# Side-chain swaps in a minibinder against a pARN4 protein

The target is a protein from the Sulfolobaceae plasmid pARN4, or possibly one domain of it.

Target sequence: MNMRWLKKREVIIYFLLFKKFRYEKFNIADAFSVLGPYFSKKVTYNSISYMTKIGLITKLSNVEYRLNPFDDFVLSFLAKPYLERRVTLRRRIQ

Starting binder: MEEKKEKNKEQNKQLIKRLEEFIKLVEGLIKDYPNDPDIQELFSEKDLKNLLKQLKIFKKMLEKEQ

Predicted starting complex, target first:
């Protein structure tokens, strides 16, 4: 998976959602309520969509989301390129 | 209510400790980056520096909530 690291805005959005919901489910309207003082609906929706794409947010249904733990996501981001290289090297060495 | 706040406070402490470990790891990767071709192949310097900044920001926001 070709993932870019989060923008500062996306980290802030994650934190504000984390502060309100922790790891409990929420819907897009709940996210708009929490984030509306700071960010447009378009920015909020696009950020949640990207975080869902990369695995920082889990989409539970058409209307519900849940945050995944930030530390687990950081670990996967750091480990993934290393582990993929190890698999490639093992195949070549056989 | 108080049980939930106490549980969140403990979870935040554990998260802060894990973030500190990641910060040290990433600082080491950045320090070694200029002279280590393996690090250069795995990561971009820009991504490592951005990750470090944002780890520190997230940790700081957590500490303020304590």
């Amino acid at each position: 998976m070709n993932m870019r690291w989060l923008k500062k805005r996306e980290v802030i959005i994650y934190f504000l959602l984390f502060k309100k919901f922790r790891y409990e489910k929420f819907n897009i309207a709940d996210a708009f309520s929490v984030l509306g003082p700071y960010f447009s609906k378009k920015v909020t929706y696009n950020s949640i969509s990207y975080m869902t794409k990369i695995g920082l947010i889990t989409k539970l249904s058409n209307v519900e989301y849940r945050l995944n733990p930030f530390d687990d996501f950081v670990l996967s981001f750091l480990a993934k390129p290393y582990l993929e290289r190890r698999v490639t090297l093992r195949r070549r060495i056989q | 209510m108080e049980e939930k706040k106490e549980k969140n406070k403990e979870q935040n402490k554990q998260l802060i400790k894990r973030l500190e470990e990641f910060i040290k790891l990433v600082e080491g990767l950045i320090k070694d980056y200029p002279n280590d071709p393996d690090i250069q192949e795995l990561f971009s310097e820009k991504d490592l520096k951005n990750l470090l900044k944002q780890l520190k920001i997230f940790k700081k926001m957590l500490e303020k909530e304590q």

All structures and binding outcomes here are computed rather than measured.

## I57L

Ile57, in the binder's third helix, rests against target Lys8. How does I57L affect binding strength relative to the starting design?

Predicted strength increases. Leu57 keeps that contact and also reaches target Val11, probably because leucine branches farther from the backbone. This variant becomes the reference, the design on which further swaps are made and judged.

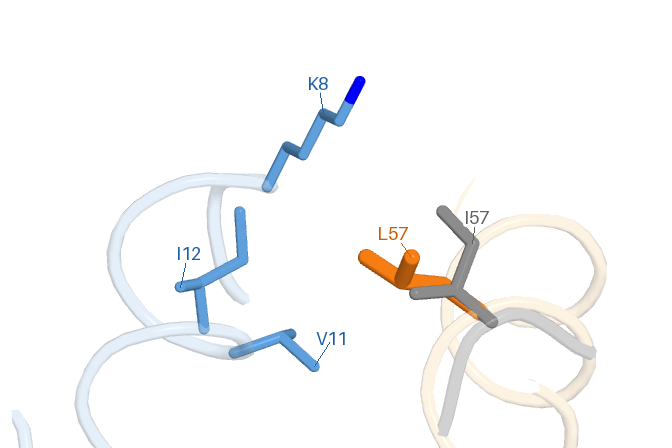
I57L beside target Lys8, Val11 and Ile12, with the old side chain gray, the new one orange and target residues blue. Only one of the repeated predictions is pictured each time, with dashes for its possible hydrogen bonds; a bond that most other predictions lack is treated as absent in the text.

## L15I/F22E

In the binder's first helix, Leu15 touches target Asp71, while Phe22 covers target Asp71, Val74, Leu75 and Leu78. How does L15I/F22E look for binding?

Promising: predicted binding improves, and both swaps enter the reference. Ile15 meets target Phe18 instead, and Glu22 keeps the ring's partners except Leu78. Binder Asp38 gains a salt bridge to target Arg85, while binder Leu19 and Phe43 reach target Asp71 and Pro81, respectively. The binder may be settling differently, but neither swap can be credited alone.

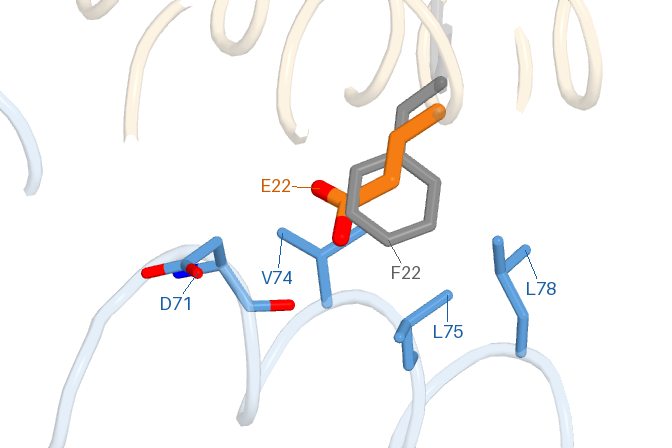
F22E beside target Asp71, Val74, Leu75 and Leu78.

## E22D/F58R

Binder Glu22 touches target Asp71, Val74 and Leu75, and Phe58, in the third helix, sits among target Val11, Tyr14, Phe15 and Phe70. What does E22D/F58R do to binding?

It greatly weakens predicted binding. No reliable bound arrangement emerges, so contacts cannot explain the result. Putting charge into a hydrophobic patch is a plausible cost, though shortening residue 22 may also matter.

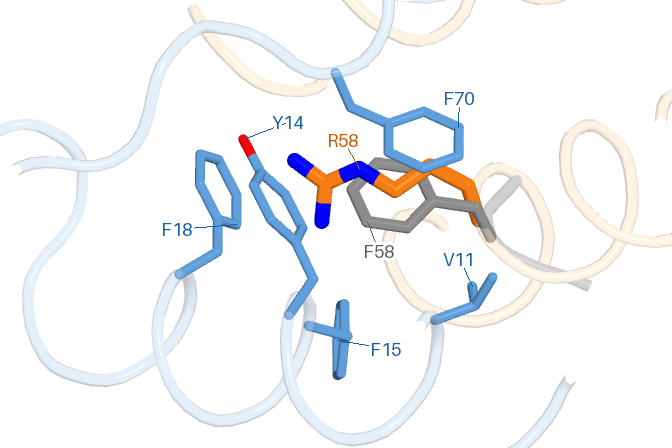
F58R, with the variant superimposed on the reference pose, beside target Val11, Tyr14, Phe15, Phe18 and Phe70.

## E22K/L42R

Binder Leu42, in the second helix, lies against target Pro81, Tyr82 and Arg85, and binder Glu22 against target Asp71, Val74 and Leu75. Is E22K/L42R a better binder, a worse one, or equivalent?

Worse, by prediction. Lys22 retains only Val74 and Arg42 only Tyr82. Binder Arg18 loses its salt bridge to target Asp72, and binder Phe43 leaves target Pro81 and Tyr82. Arginine may be unwelcome near the target's positive Arg85, but the swaps' effects cannot be separated.

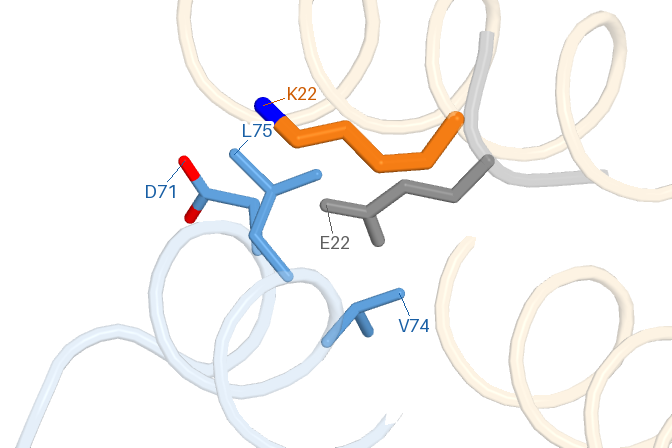
E22K beside target Asp71, Val74 and Leu75.

## E22Q/L55F

Binder Leu55, in the third helix, shares target Val74 with binder Glu22. Does E22Q/L55F raise, lower or preserve binding?

It lowers computed binding sharply. Phe55 adds target Phe70, but Gln22 merely grazes target Leu75, and binder Leu19, Val26 and Phe43 lose contact with target Asp71, Leu78 and Pro81, respectively. The larger ring may wedge the surfaces apart, the lost charge may matter, or both.

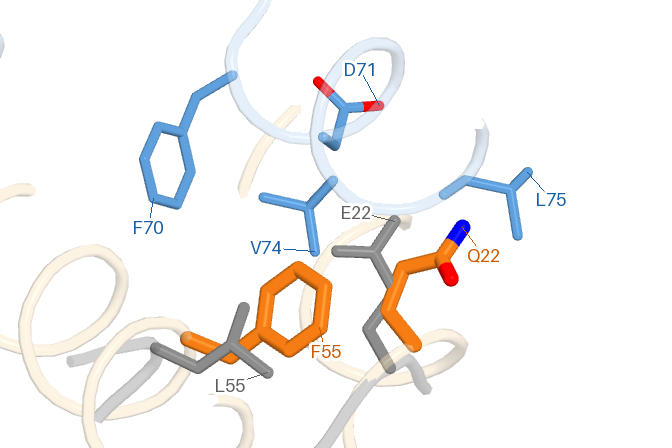
E22Q/L55F beside target Phe70, Asp71, Val74 and Leu75.

## E22L

Binder Glu22 carries a charge beside the target's acidic Asp71 and nonpolar Val74 and Leu75. With E22L, does the binder hold on any differently?

Yes, its predicted hold weakens. Leu22 touches the same residues, yet the salt bridge from binder Asp38 to target Arg85 disappears, and binder Leu19 and Phe43 lose target Asp71 and Tyr82, respectively. Local contacts do not explain the loss; glutamate may favor a better overall seating.

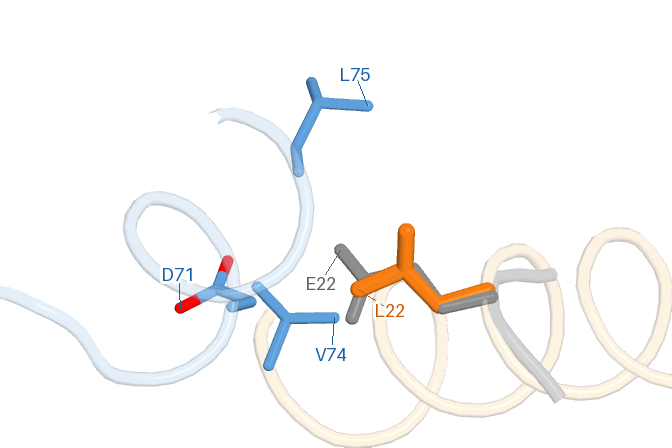
E22L beside target Asp71, Val74 and Leu75.

## K4R/Q54W

In the reference, binder Lys4 in the first helix has no consistent partner. Binder Gln54, in the third, touches target Val11 and hydrogen-bonds to the backbone of target Leu6. What is the impact of K4R/Q54W?

Predicted binding strength falls steeply. Arg4 finds no lasting contact either. Trp54 keeps the hydrogen bond and spreads over target Trp5, Lys7, Lys8 and Val11, while binder Leu57 loses Lys8 and binder Phe58 loses Val11. The bulky ring may displace its neighbors, although it is not tested alone.

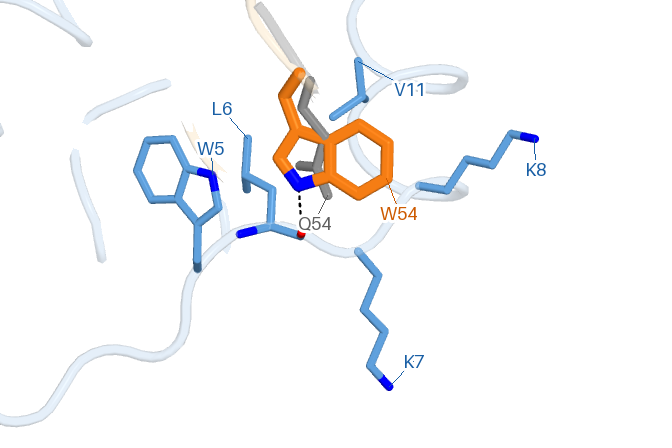
Q54W beside target Trp5, Leu6, Lys7, Lys8 and Val11.

## R18E/F43N

Binder Arg18, in the first helix, forms salt bridges with target Asp71 and Asp72. Phe43, in a binder loop, nestles against target Leu78, Pro81 and Tyr82. How does R18E/F43N look?

Very poor: modelled binding deteriorates greatly. Binder Glu18 and Glu22 both lie near the like-charged Asp71, and Asn43 only brushes target Trp5 and Tyr82. Repulsion and lost hydrophobic packing could each contribute, even though binder Leu29 and Ile39 now reach Tyr82.

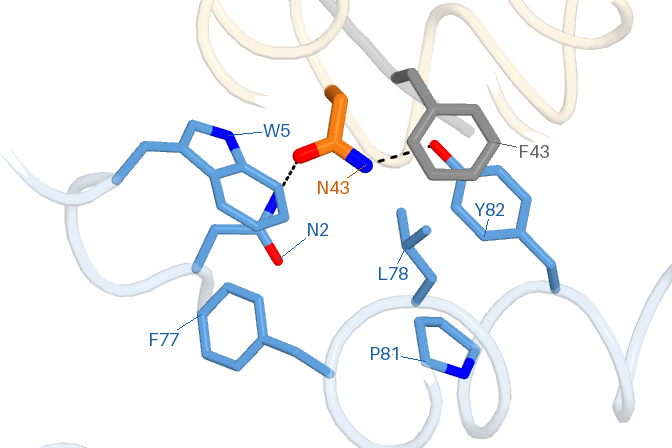
F43N beside target Asn2, Trp5, Phe77, Leu78, Pro81 and Tyr82.

## Q54Y

Binder Gln54 contacts the target's Leu6 backbone and Val11. What does Q54Y alone do to binding?

It weakens predicted binding severely. Tyr54 lies across target Trp5, Leu6, Lys8 and Val11 and hydrogen-bonds to the Lys8 backbone. However, binder Phe58 again loses Val11, and binder Glu22 comes unfavorably close to target Asp71. An aromatic ring here seems to gain its contacts at the expense of the wider fit.

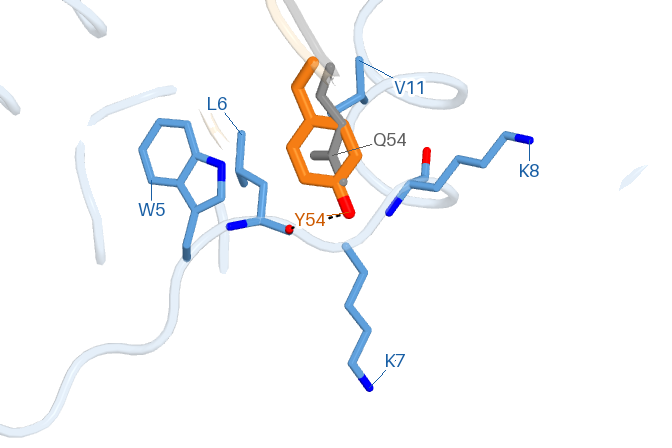
Q54Y beside target Trp5, Leu6, Lys7, Lys8 and Val11.

## R18Y/Q54E

Binder Arg18 pairs with target Asp71 and Asp72, and binder Gln54 bonds to the target's Leu6 backbone. Is R18Y/Q54E better, worse or equivalent?

It is predicted to be a far worse binder. Tyr18 touches Asp71 without the salt bridges. Glu54 keeps target Val11 but loses the hydrogen bond, perhaps because a carboxylate cannot donate one. Binder Glu65 also parts from target Phe15 and Lys19. Lost polar pairing is a likely cause, with each swap's share unknown.

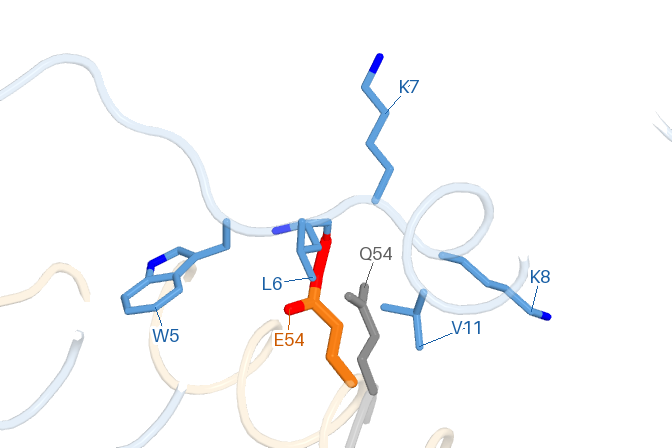
Q54E beside target Trp5, Leu6, Lys7, Lys8 and Val11.

## F58R

Binder Phe58 occupies the patch formed by target Val11, Tyr14, Phe15 and Phe70. Does F58R by itself raise, lower or preserve binding?

It lowers predicted binding by a wide margin. Arg58 touches target Tyr14, Phe18 and Phe70 but gives up Val11 and Phe15, and binder Leu19, Val26 and Phe43 also lose contacts. This swap is costly even without E22D, probably because the patch offers no counter-charge for a partly buried arginine.

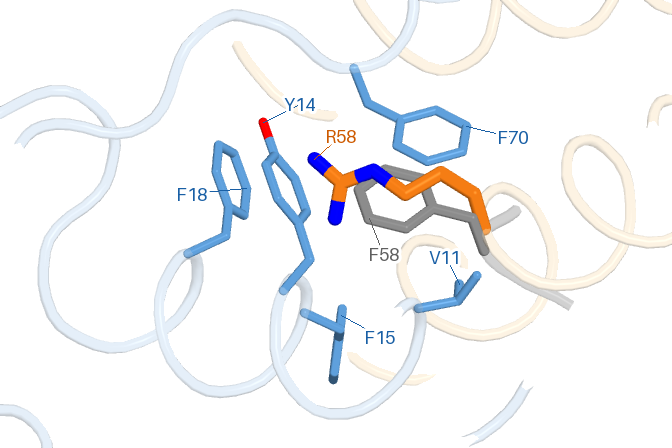
F58R beside target Val11, Tyr14, Phe15, Phe18 and Phe70.

## Q54S

Binder Gln54 extends to target Leu6 and Val11. If Q54S shortens it, does the binder hold on any differently?

Yes, it is predicted to hold on better, and this variant becomes the reference. Ser54 touches and hydrogen-bonds to target Trp5, and binder Asp47 gains a hydrogen bond to the Trp5 backbone. A small polar residue may let the helix settle against this target loop, apparently outweighing contacts lost by binder Leu19 and Val26.

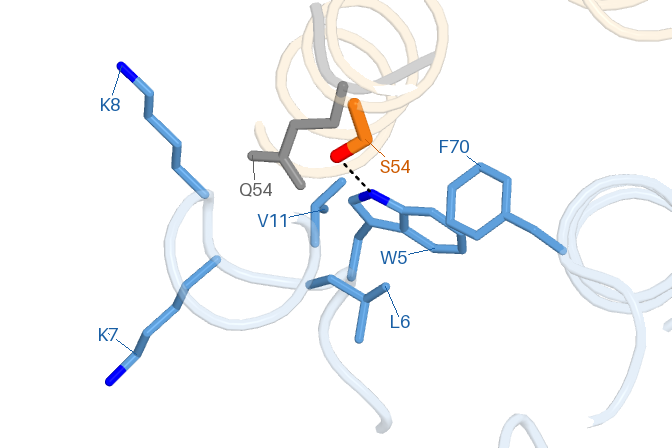
Q54S beside target Trp5, Leu6, Lys7, Lys8, Val11 and Phe70.

## L29F

Binder Leu29, in the first helix, only skims target Leu78. How does L29F affect binding strength?

Predicted strength is essentially unaffected, so the reference keeps leucine. Phe29 engages target Leu78 and Tyr82, and binder Asp38 gains a salt bridge to target Arg86. Meanwhile, binder Phe43 loses Tyr82 and binder Glu22 loses target Leu75, so gains and losses may cancel.

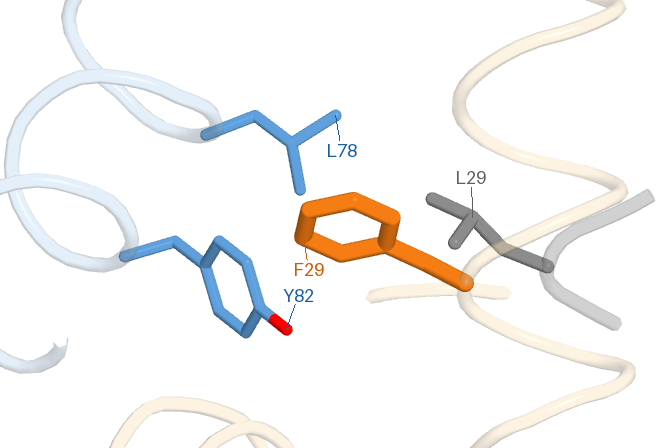
L29F beside target Leu78 and Tyr82.

## E65Y

Near the end of the third helix, binder Glu65 touches target Phe15 and Lys19, forming a salt bridge with the lysine. How does E65Y look?

Unremarkable: computed binding is about unchanged, and the swap is not kept. Tyr65 touches both residues without the salt bridge. Either ring packing compensates, or this peripheral charge pair contributes little.

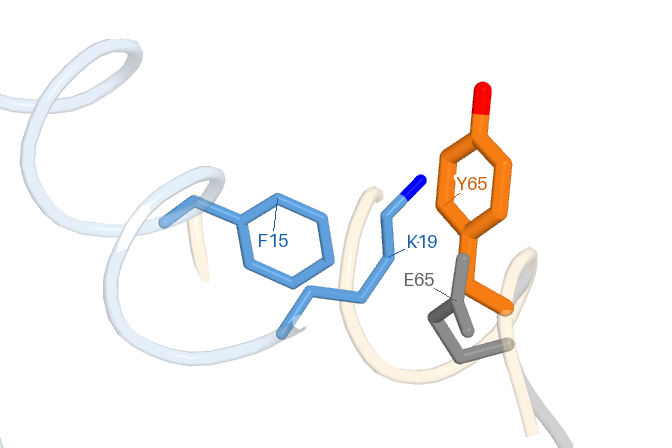
E65Y beside target Phe15 and Lys19.

## F58M

The ring of binder Phe58 still meets target Val11, Tyr14, Phe15 and Phe70. What does F58M do?

Nothing notable; predicted binding holds steady, and phenylalanine stays. Met58 retains all but Val11, and binder Leu62 picks up target Phe18. Set against the arginine result, this suggests that the site needs a sizable nonpolar side chain, not necessarily a ring.

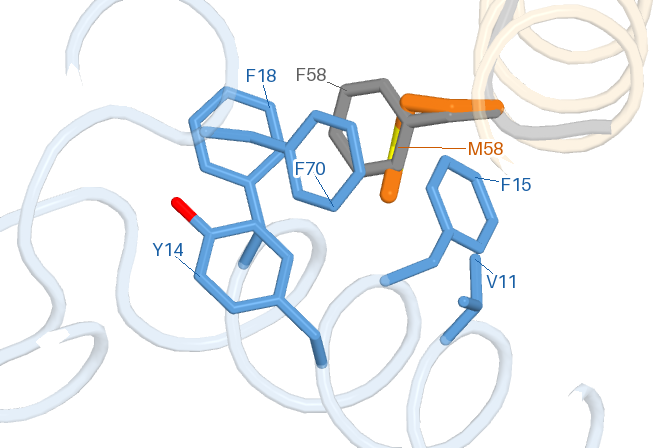
F58M beside target Val11, Tyr14, Phe15, Phe18 and Phe70.

## N8L

Binder Asn8, early in the first helix, leans on Arg22 in a target loop. Is N8L better, worse or equivalent?

Roughly equivalent in predicted binding, leaving the reference unchanged. Leu8 still touches Arg22. Binder Gln11 loses its hydrogen bond to that arginine while binder Phe58 gains target Phe18, possibly an even trade.

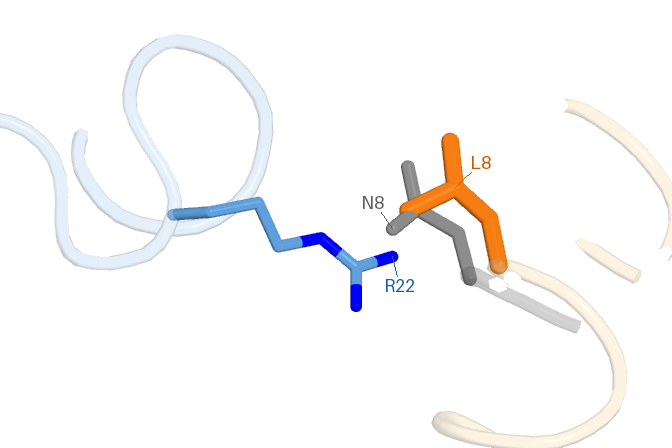
N8L beside target Arg22.

## N8Q

N8Q lengthens binder Asn8, next to target Arg22, while retaining its amide. Does it raise, lower or preserve binding?

It approximately preserves predicted binding and is not adopted. Gln8 makes the same contact. Since asparagine, leucine and glutamine fare alike, this contact probably depends little on polarity.

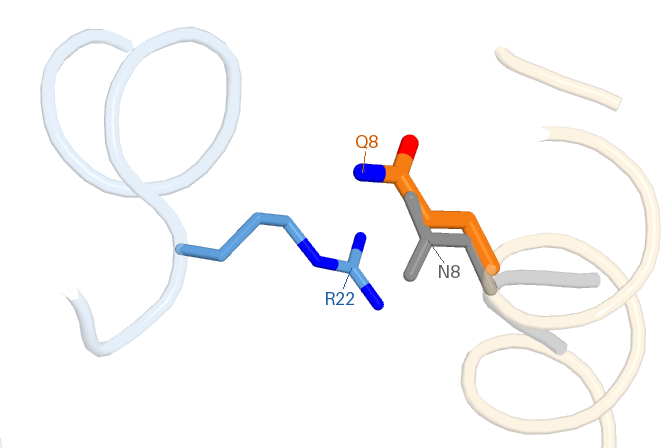
N8Q beside target Arg22.

## S54K

Binder Ser54 sits against target Trp5 and hydrogen-bonds to it. With S54K, does the binder hold on any differently?

Yes, its modelled grip loosens, so serine stays. Lys54 reaches target Trp5, Lys7, Lys8 and Val11 and bonds to the target's Leu6 backbone. However, binder Asp47 loses both its packing and its hydrogen bond with Trp5. The long side chain may hold the loop away, and its charge may sit poorly beside the target's lysines.

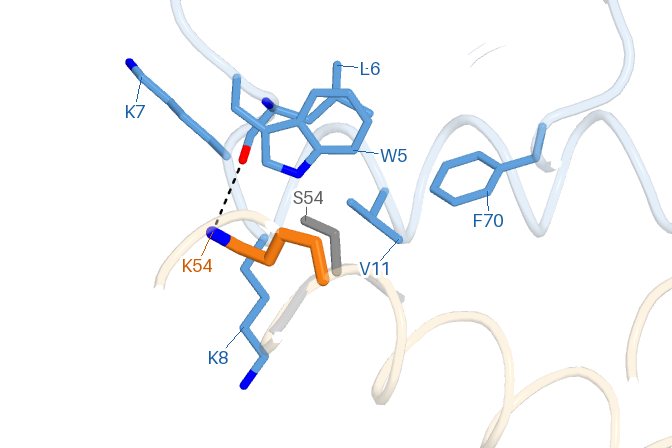
S54K beside target Trp5, Leu6, Lys7, Lys8, Val11 and Phe70.

## L15I/F22E/Q54S/I57L

The best design overall combines these four swaps. It is predicted to bind far better than the starting design, and its interface is modelled with confidence.

Final binder: MEEKKEKNKEQNKQIIKRLEEEIKLVEGLIKDYPNDPDIQELFSEKDLKNLLKSLKLFKKMLEKEQ

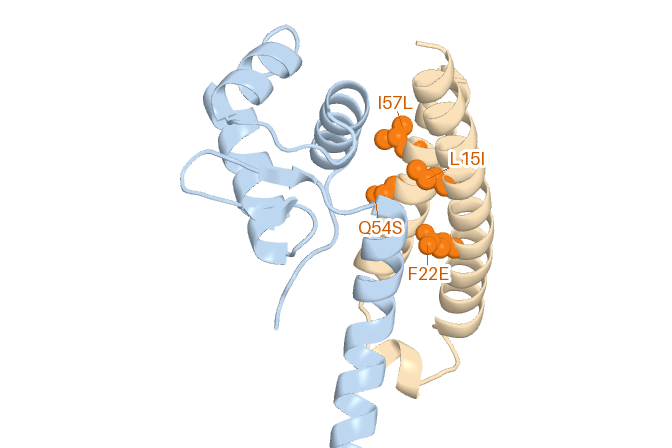
The final complex, with the target pale blue, the binder pale orange and the side chains changed by L15I/F22E/Q54S/I57L as orange spheres.

## What this target wants from a binder

The predictions favor nonpolar side chains over the target's hydrophobic surface. Binder Phe58, for which methionine serves about equally, covers target Tyr14, Phe15 and Phe70, and leucine at binder position 57 reaches target Val11. Binder Leu51 and Leu55 meet target Val74, while binder Leu42 and Phe43 cover target Pro81 and Tyr82.

Polar contacts frame this packing. Binder Arg18 pairs with target Asp71 and Asp72, and binder Asp38 with target Arg85. Small, polar serine is favored at binder position 54, where it joins binder Asp47 in hydrogen-bonding to target Trp5. Glutamate is favored over leucine at binder position 22, despite an acidic neighbor on the target. Binder positions 8, 29 and 65 tolerate the swaps tried without clear benefit.

The predictions disfavor arginine at binder position 58 and bulky or long, charged residues at 54, even when they touch more of the target. Paired swaps suggest, less certainly, that the binder should keep Arg18 and avoid polar residues at 42 and 43 or a ring at 55. An added contact appears useful only when the rest of the interface stays well seated.